The target is the alpha-amylase/branching enzyme C-terminal all beta domain-containing protein from Bdelloidea.

Target sequence: MLDWSKATKYSGILQLYRNLIELRRNKQKNTRGLMGQNIRVFHTNDQTKVIAYHRWMEGGPGDDVIVVANFSTQSFDSYTIGFPNSGTWELRFNSDWKGYCEDFTNKGYSTTAHEGECDGLPCQGNVGLGPYSLIILSQ

Starting nanobody, numbered sequentially like the target: QVQLQESGGGLVQAGGSLRLSCAASGSISRFNTMGWYRQAPGKQRELVAVIMGDAYRSADSVKGRFTISRDNAKNTVYLQMDSLRPEDTAVYYCNADGRSPDREEYWGQGTQVTVSS

Predicted complex (target, then binder):
Amino acid sequence: MLDWSKATKYSGILQLYRNLIELRRNKQKNTRGLMGQNIRVFHTNDQTKVIAYHRWMEGGPGDDVIVVANFSTQSFDSYTIGFPNSGTWELRFNSDWKGYCEDFTNKGYSTTAHEGECDGLPCQGNVGLGPYSLIILSQ
Amino acid sequence: QVQLQESGGGLVQAGGSLRLSCAASGSISRFNTMGWYRQAPGKQRELVAVIMGDAYRSADSVKGRFTISRDNAKNTVYLQMDSLRPEDTAVYYCNADGRSPDREEYWGQGTQVTVSS
């Protein structure tokens, strides 16, 4: 997929991979769960083609990570999923971010989850999803 | 409703440094992307750098010289400008872009940066 001889022309894609590596290493101390053993796929929707899963090591702020992936051509301005805790969930990664490429749809955003059971989790909130895109949220 | 106020501009000699600040009147964590743009006389406004969370990207013309950062506790975004060149002379604008569902976009009024040779 990636052609290294064109990396200077496609610097946005290179930055995307760098950002993912930094998140996997918990460089900013807010995604510890990506290094953990725990994973639960809590949302699967065959009609929208959206999957969401929760990664954690010990849980709590800086550890719990929510990943949402859209495998369709549709975009979603406000898609409801469950969350393990209430409060602000910061957008840590958006594969559809316009900073990677100007023509990306840039649908992802930080959100607030409120009490109310959804997807077998105690809280719920809305997320934005671009086509064929993935977002990562944490507290 | 959010106000963006740039500061830190001014006159500096080539090779010098400046740090621009963009203070927001509300929480910046709700914005998808914040960034800096610049416009030289007679030219179109161009991207300098953008930041989303901890991810950032700078334009090729300033890569390695300018660094964008954010401080959510202070609701402020910074642009550290090193190794300034006369070509960097422009009005620098702060931008905040909220994505769907609200799609709110805000611009500051700009701060002048002048780099003398």
């Amino acid at each position: 997929m990636l052609d290294w001889s064109k990396a200077t022309k496609y610097s946005g894609i290179l930055q995307l991979y760098r950002n993912l590596i930094e998140l996997r290493r918990n460089k900013q101390k807010n995604t510890r769960g990506l290094m953990g053993q725990n994973i639960r796929v809590f949302h699967t929707n065959d009609q929208t083609k959206v999957i969401a899963y929760h990664r954690w090591m010990e849980g709590g702020p800086g550890d719990d990570v929510i990943v949402v992936a859209n495998f369709s051509t549709q975009s979603f301005d406000s898609y409801t999923i469950g969350f393990p805790n209430s409060g602000t969930w910061e957008l840590r990664f958006n594969s559809d971010w316009k900073g990677y490429c100007e023509d990306f749809t840039n649908k992802g955003y930080s959100t607030t989850a409120h009490e109310g059971e959804c997807d077998g989790l105690p809280c719920q909130g809305n997320v934005g999803l671009g086509p064929y895109s993935l977002i990562i949220l944490s507290q | 409703q959010v106000q963006l106020q740039e500061s830190g501009g001014g006159l500096v000699q080539a090779g010098g440094s400046l740090r621009l600040s963009c203070a927001a009147s509300g929480s910046i964590s709700r914005f998808n992307t914040m960034g800096w743009y610049r416009q030289a006389p007679g030219k179109q406004r161009e991207l300098v750098a953008v930041i989303m969370g901890d991810a950032y990207r700078s334009a090729d013309s300033v890569k390695g010289r300018f660094t964008i950062s954010r401080d959510n506790a202070k609701n402020t975004v910074y642009l550290q400008m090193d190794s300034l060149r006369p070509e960097d002379t422009a009005v620098y604008y702060c931008n905040a872009d909220g994505r769907s569902p609200d799609r709110e976009e805000y611009w500051g009024q700009g701060t002048q940066v002048t780099v003398s040779s």

Every structure and every binding outcome described here was computed, not measured in a laboratory.

The first mutant carried two substitutions, M52Y in CDR2 and D97Y in CDR3. The modelled interface was essentially unchanged, so the starting design remained the running best. In that design, M52 lay against the target's L91, F93, N94 and W97, while D97 formed a salt bridge with the target's K98. The mutant could not be placed reliably on the target, so its new contacts cannot be read. Tyrosine can replace some of methionine's bulk but not aspartate's negative charge; why the pair came out level is not explained by the contacts.

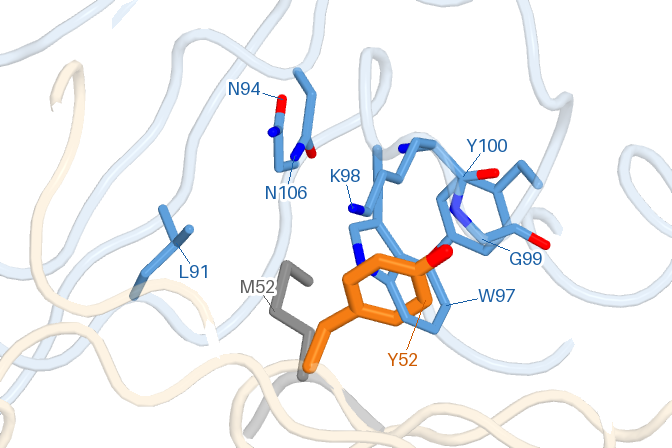
In this close-up of M52Y, the old side chain is gray, the new one orange and the target's residues, among them L91, N94 and W97, blue. The close-ups each come from a single predicted structure, whose polar contacts are dashed; the discussion ignores those that don't recur across predictions.

Next came a single substitution in CDR2, Y56T. Again the modelled interface neither improved nor deteriorated appreciably, and the running best stayed as it was. Y56 had only grazed the target's Q15 and W97, and T56 did the same. Elsewhere, the binder's D54 lost its hydrogen bond to the target's N30. The likely reading is that the tyrosine's ring was contributing little here, so a smaller side chain cost little.

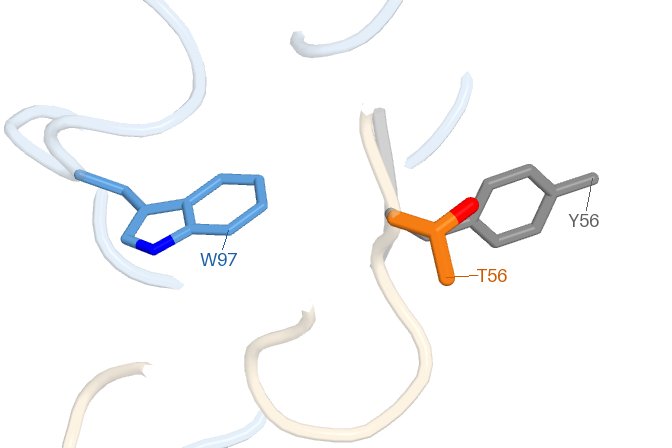
Close-up of Y56T beside the target's W97.

A55L, one position earlier in CDR2, was tested alone. This time the modelled interface improved, and L55 was carried forward. A55 had made only slight contact with the target's N19, W97 and Y100; L55 settled against N19 and F93. Other binder residues shifted too: N95 gained a hydrogen bond to K98, D97 one to N106, and E105 a salt bridge with K98, while N32 lost its hydrogen bonds to N106. A plausible reason for the gain is that leucine's larger nonpolar side chain filled space that alanine left open.

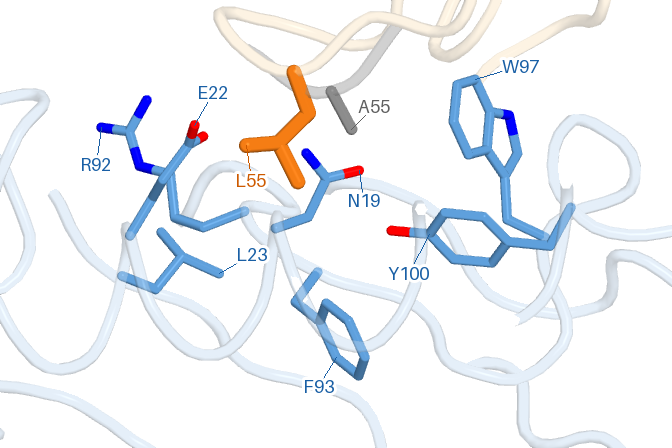
Close-up of A55L, with the target's N19, F93 and W97 among the residues drawn.

The following mutant changed CDR1 through T33I. Its modelled interface deteriorated, and the substitution was dropped. In the running best, T33 made a hydrogen bond to the target's W97 and rested against both W97 and K98. No dependable placement was obtained for the mutant, so the fate of those contacts is uncertain. Isoleucine is similar in shape but has no polar group in its side chain, which probably made it a poor substitute for the hydrogen bond.

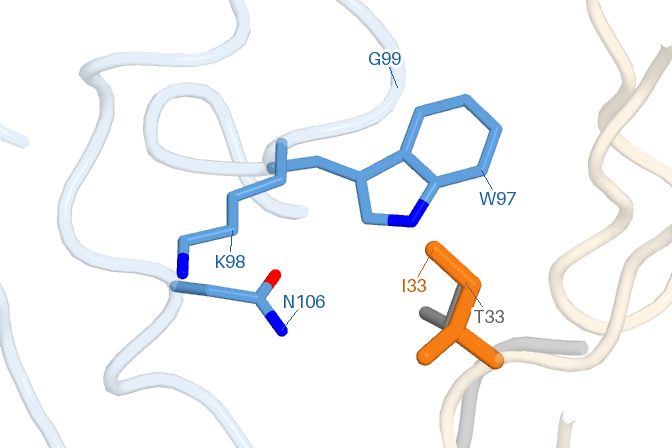
Close-up of T33I, with the target's W97, K98 and N106 among the residues drawn.

S58Y in CDR2 and P101F in CDR3 were then combined. The modelled interface improved, and both substitutions entered the running best. Position 58 had no steady contact with the target before or after. At position 101, proline had touched the target's Y109, whereas phenylalanine reached both D77 and Y109; the binder's R57 also came to rest against G99. The broader aromatic surface at 101 may have helped, but the two substitutions were not separated, so neither can be given the credit.

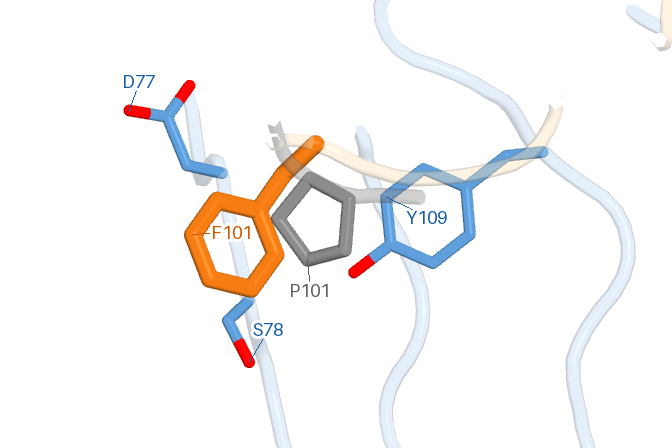
Close-up of P101F near the target's D77, S78 and Y109.

R57G, in CDR2, was the next substitution. The modelled interface deteriorated severely, and R57 was kept. That arginine had been hydrogen-bonded to the backbone of the target's T8, G99 and Y100, and had lain against Q15, W97 and G99. The mutant had no dependable placement. Glycine has no side chain with which to make any of these contacts, which probably accounts for much of the loss.

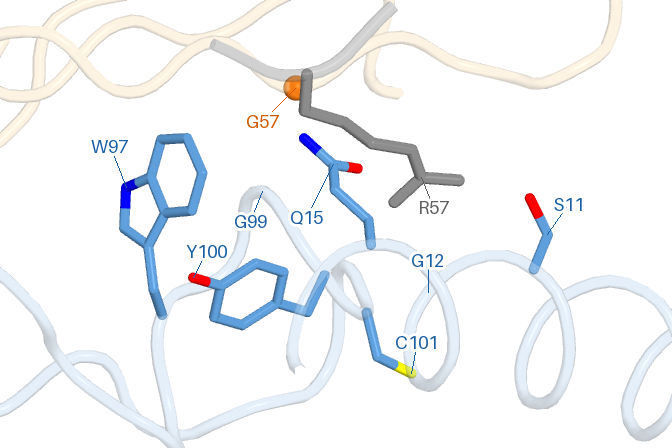
Close-up of R57G, with the target's Q15, W97, G99 and Y100 among the residues drawn.

Two tryptophans came next, M52W and R57W, both in CDR2. Together they made the modelled interface deteriorate greatly, and neither was retained. W52 actually covered more of the target than M52 had, touching L91, R92, F93, N94 and W97. W57, by contrast, kept only the contact with G99 and lost all of the arginine's hydrogen bonds. One inference is that added aromatic surface did not make up for lost polar contacts, though the pair leaves each substitution's share unknown.

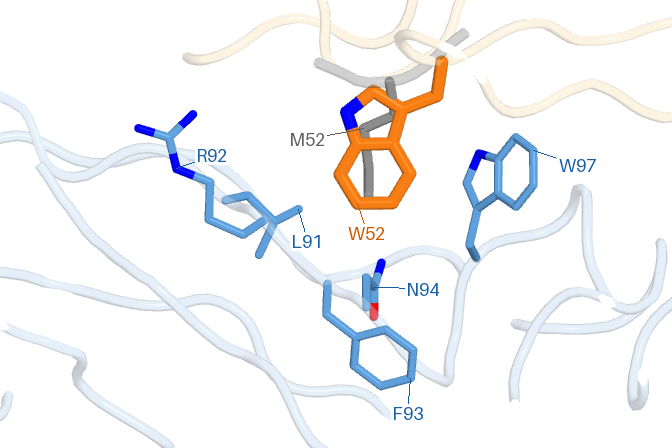
Close-up of M52W against the target's L91, R92, F93, N94 and W97.

The next mutant paired T33D in CDR1 with R57S in CDR2. Its modelled interface improved, and both substitutions were carried forward. D33 kept the hydrogen bond to the target's W97, added one to N106 and lay against K98. S57 gave up the arginine's contacts with T8, Q15 and Y100 but still touched W97 and G99 and kept a hydrogen bond to the backbone of G99. A negative side chain beside the positively charged K98 is a reasonable explanation for part of the gain, although the pair was not split.

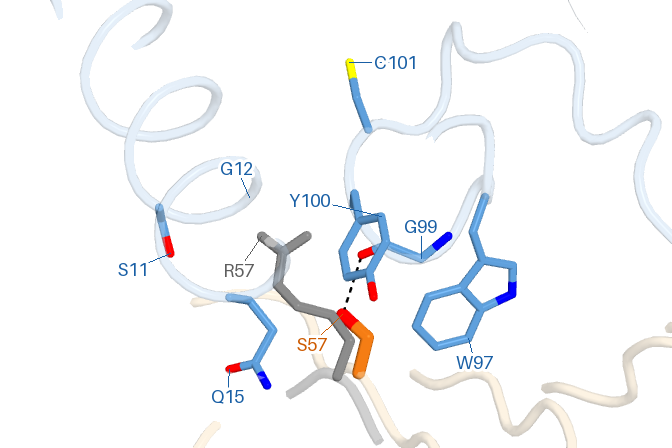
Close-up of R57S, with the target's W97, G99 and Y100 among the residues drawn.

F101P then returned CDR3 position 101 to its original residue. The modelled interface improved, and P101 rejoined the running best, which kept Y58. By this stage F101 had only a light contact with the target's N126; P101 lay against D77, S78 and Y109. The compact proline seems to have suited this surface better than the large ring, at least in the new setting. The result also weakens the case that phenylalanine was behind the earlier gain made alongside S58Y.

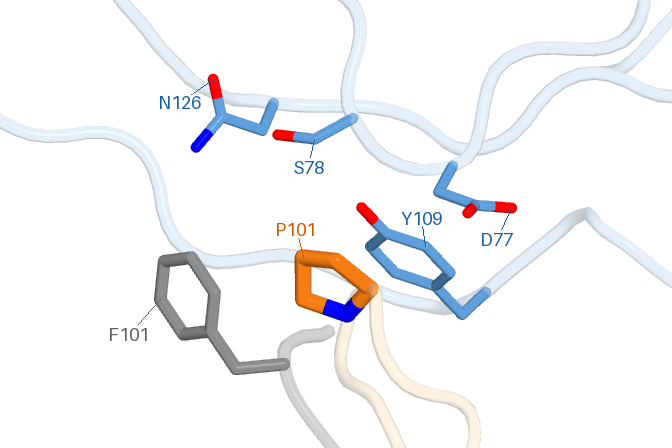
Close-up of F101P, with the target's D77, S78, Y109 and N126 drawn.

D33N and L55T were introduced together, in CDR1 and CDR2. The modelled interface deteriorated severely, leaving the running best in place. D33 had been hydrogen-bonded to the target's W97 and N106 and had rested against K98, while L55 had lain against N19 and W97. The mutant's placement was too uncertain for its contacts to be read. Asparagine removes the negative charge and threonine reduces the nonpolar surface, so either change could plausibly have hurt; the test cannot say which did.

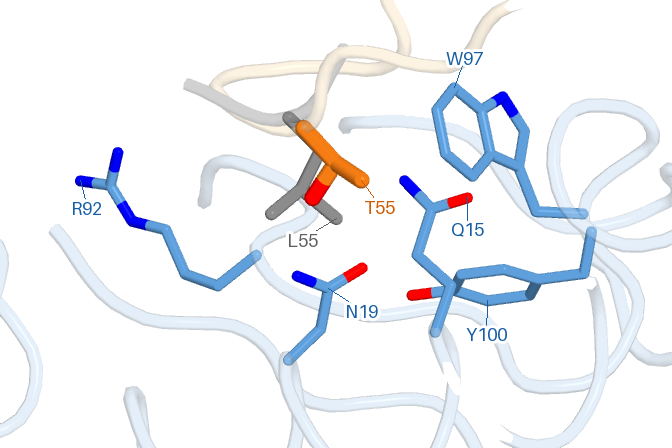
Close-up of L55T, with the target's N19, W97 and Y100 among the residues drawn.

A further mutant combined M34L in CDR1 with G98E in CDR3. The modelled interface improved, and both substitutions were carried forward. Neither the binder's position 34 nor its position 98 had a steady contact with the target, before or after. The contacts therefore do not explain the gain, and nothing shows which substitution mattered.

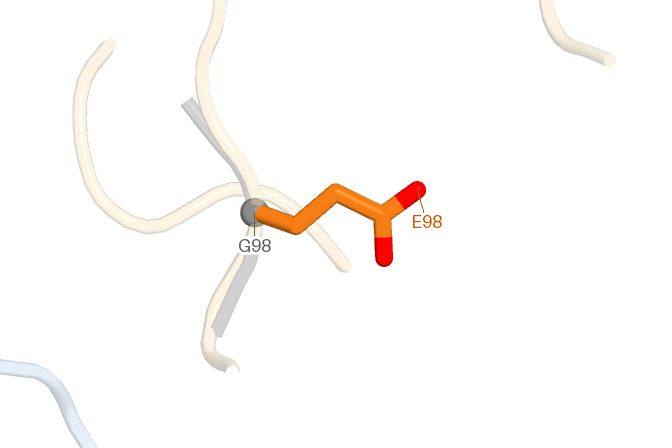
Close-up of G98E, where no target residue lies near enough to be drawn.

In the next mutant, D54E and L55V altered neighboring CDR2 positions. The modelled interface deteriorated greatly, and both were rejected. D54 had lain against the target's Q28, and L55 against N19 and W97. The mutant could not be placed dependably. Valine is smaller than leucine and may have covered less of the nonpolar surface, but the accompanying change at 54 prevents a firm assignment.

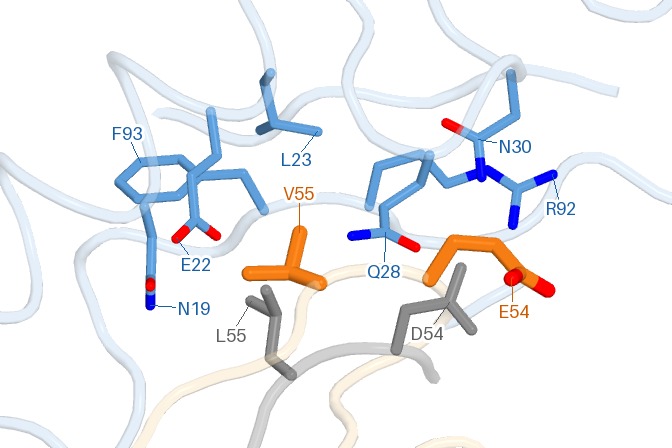
Close-up of D54E and L55V, with the target's N19, Q28, N30 and F93 among the residues drawn.

D54 was changed again, this time as D54Y, together with S100L in CDR3. A large deterioration in the modelled interface followed, and the running best stood. D54 had touched the target's Q28, while S100 had made only a marginal contact with Y109. With no reliable placement for the mutant, the new contacts are unknown. Tyrosine replaces a small, charged side chain with a bulky, uncharged one, which may not have been tolerated beside Q28.

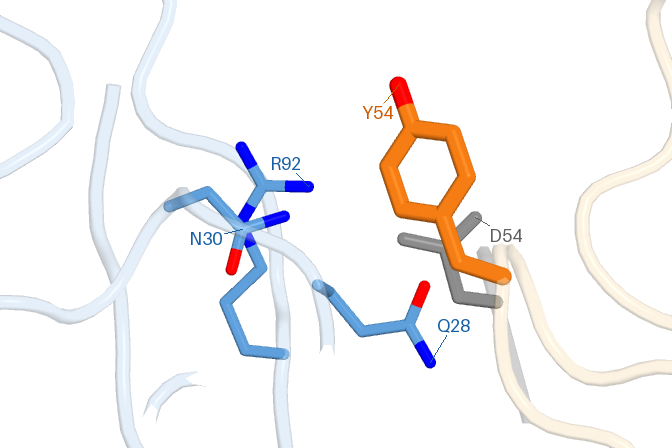
Close-up of D54Y, with the target's Q28, N30 and R92 drawn.

D54E returned in another pairing, with P101I in CDR3. The modelled interface deteriorated, though less drastically than in the previous two mutants, and neither substitution was kept. E54 still lay against the target's Q28. I101, however, touched only S78, where P101 had also met D77 and Y109, and the binder's D97 lost its salt bridge with K98. The reduced contact at 101 is one likely contributor, but the substitutions remain unseparated.

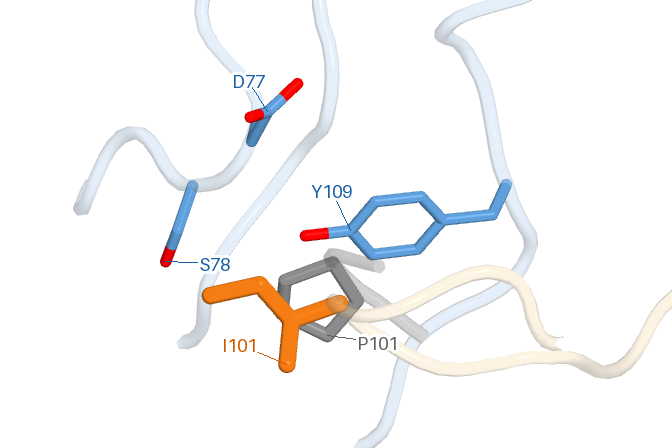
Close-up of P101I near the target's D77, S78 and Y109.

D33E in CDR1 was next combined with Y56T in CDR2. The modelled interface deteriorated, so D33 and Y56 were retained. E33 preserved its predecessor's contacts with the target's W97, N106 and K98 and even added a salt bridge with K98. T56 gained a backbone hydrogen bond to Q15. Against that, M52 lost its contacts with F93 and N94, and D97 lost its salt bridge with K98. The longer acid may have disturbed these neighbors; Y56T alone had changed little in an earlier background, but that does not settle the matter here.

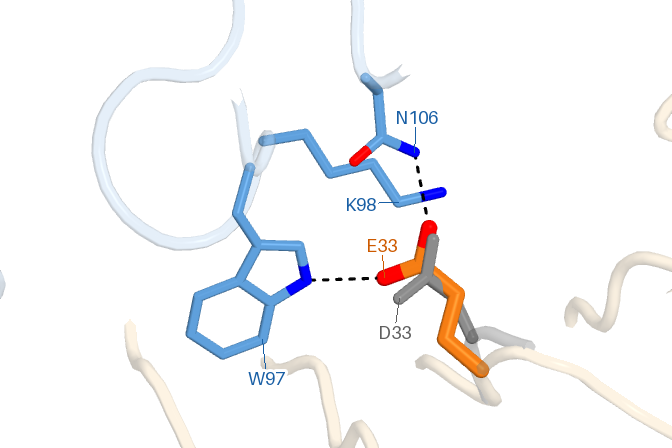
Close-up of D33E near the target's W97, K98 and N106.

Y56H in CDR2 and R103S in CDR3 formed another double mutant. Its modelled interface deteriorated, and the running best was unchanged. H56 gained a backbone hydrogen bond to the target's Q15. R103 had been hydrogen-bonded to the backbone of N106, K107 and G108 and had lain against Y109; S103 had no steady contact with the target. Serine is probably too short to replace the arginine's reach, although the histidine's effect was not isolated.

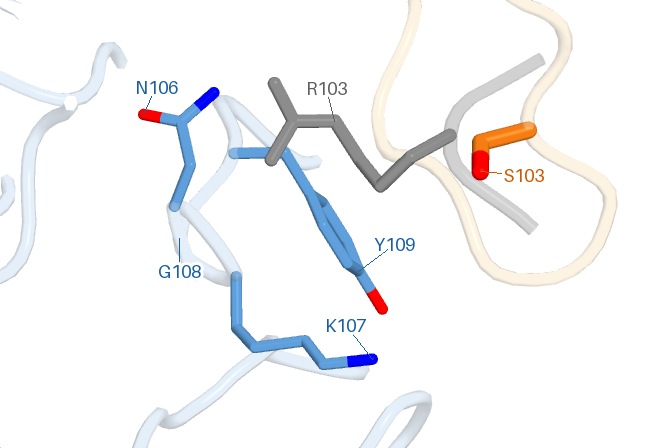
Close-up of R103S near the target's N106, K107, G108 and Y109.

R99T and R103L, both in CDR3, were then tried together. The modelled interface deteriorated severely, and both arginines stayed. R99 had formed a salt bridge with the target's E90 and rested against S110; T99 had only faint contact with Y109 and S110. L103 merely brushed D77 and K107, without the arginine's hydrogen bonds. Losing two positive, polar side chains at once is a likely cause, but their separate shares are unknown.

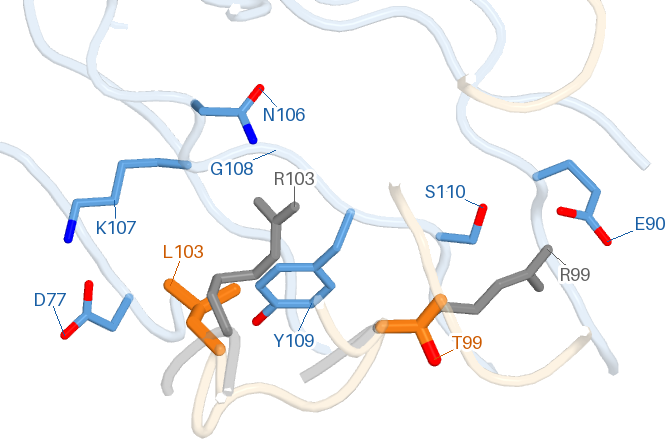
Close-up of R99T and R103L, with the target's E90, N106, G108 and Y109 among the residues drawn.

The overall best was the mutant that added M34L and G98E. Relative to the start, it carries T33D, M34L, A55L, R57S, S58Y and G98E, with P101 restored, and its modelled interface is far better than that of the starting design.

Final nanobody: QVQLQESGGGLVQAGGSLRLSCAASGSISRFNDLGWYRQAPGKQRELVAVIMGDLYSYADSVKGRFTISRDNAKNTVYLQMDSLRPEDTAVYYCNADERSPDREEYWGQGTQVTVSS

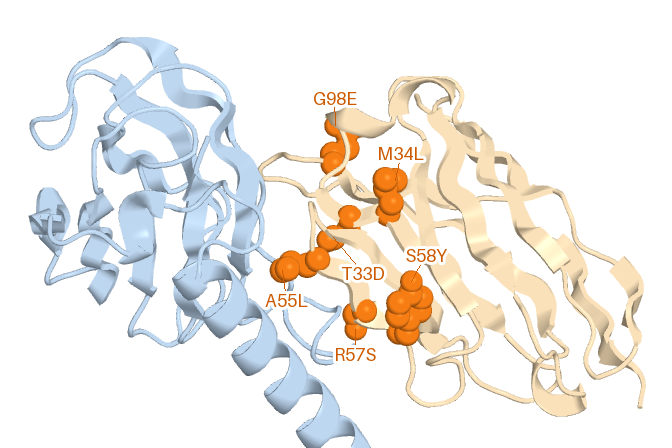
The whole final complex, with the target pale blue, the binder pale orange and the side chains that differ from the start shown as orange spheres.

Taken together, the predictions favor a binder that surrounds the target's W97 and K98 with matched chemistry. At binder position 33, they favor a short acid: aspartate came in with a gain, while isoleucine alone was worse, and asparagine and glutamate fared worse in pairs. Position 55 favors leucine, which beat alanine on its own; threonine and valine appeared only in poor double mutants. Position 57 needs a side chain that can hydrogen-bond to the backbone of the target's G99, as arginine and serine did. Glycine there was very costly, and tryptophan was part of a pair that failed badly.

In CDR3, proline at 101 is favored over phenylalanine in the later background, and isoleucine also looked unpromising, though only in a pair. Arginines at 99 and 103 appear valuable for reaching the target's E90 and the N106–G108 backbone, but their replacements were never tested alone. Keeping aspartate at 54 is the cautious choice for the same reason. M52 supplies useful nonpolar contact, yet its tyrosine and tryptophan variants were always paired, so its exact preference is open. Position 56 tolerated threonine when tested alone.

What to avoid, then, is giving up hydrogen bonds or charge pairing merely to add bulk, and trimming the leucine at 55. The gains that came with changes at 34, 58 and 98 are worth keeping, but without steady target contacts at those positions they offer no clear chemical rule.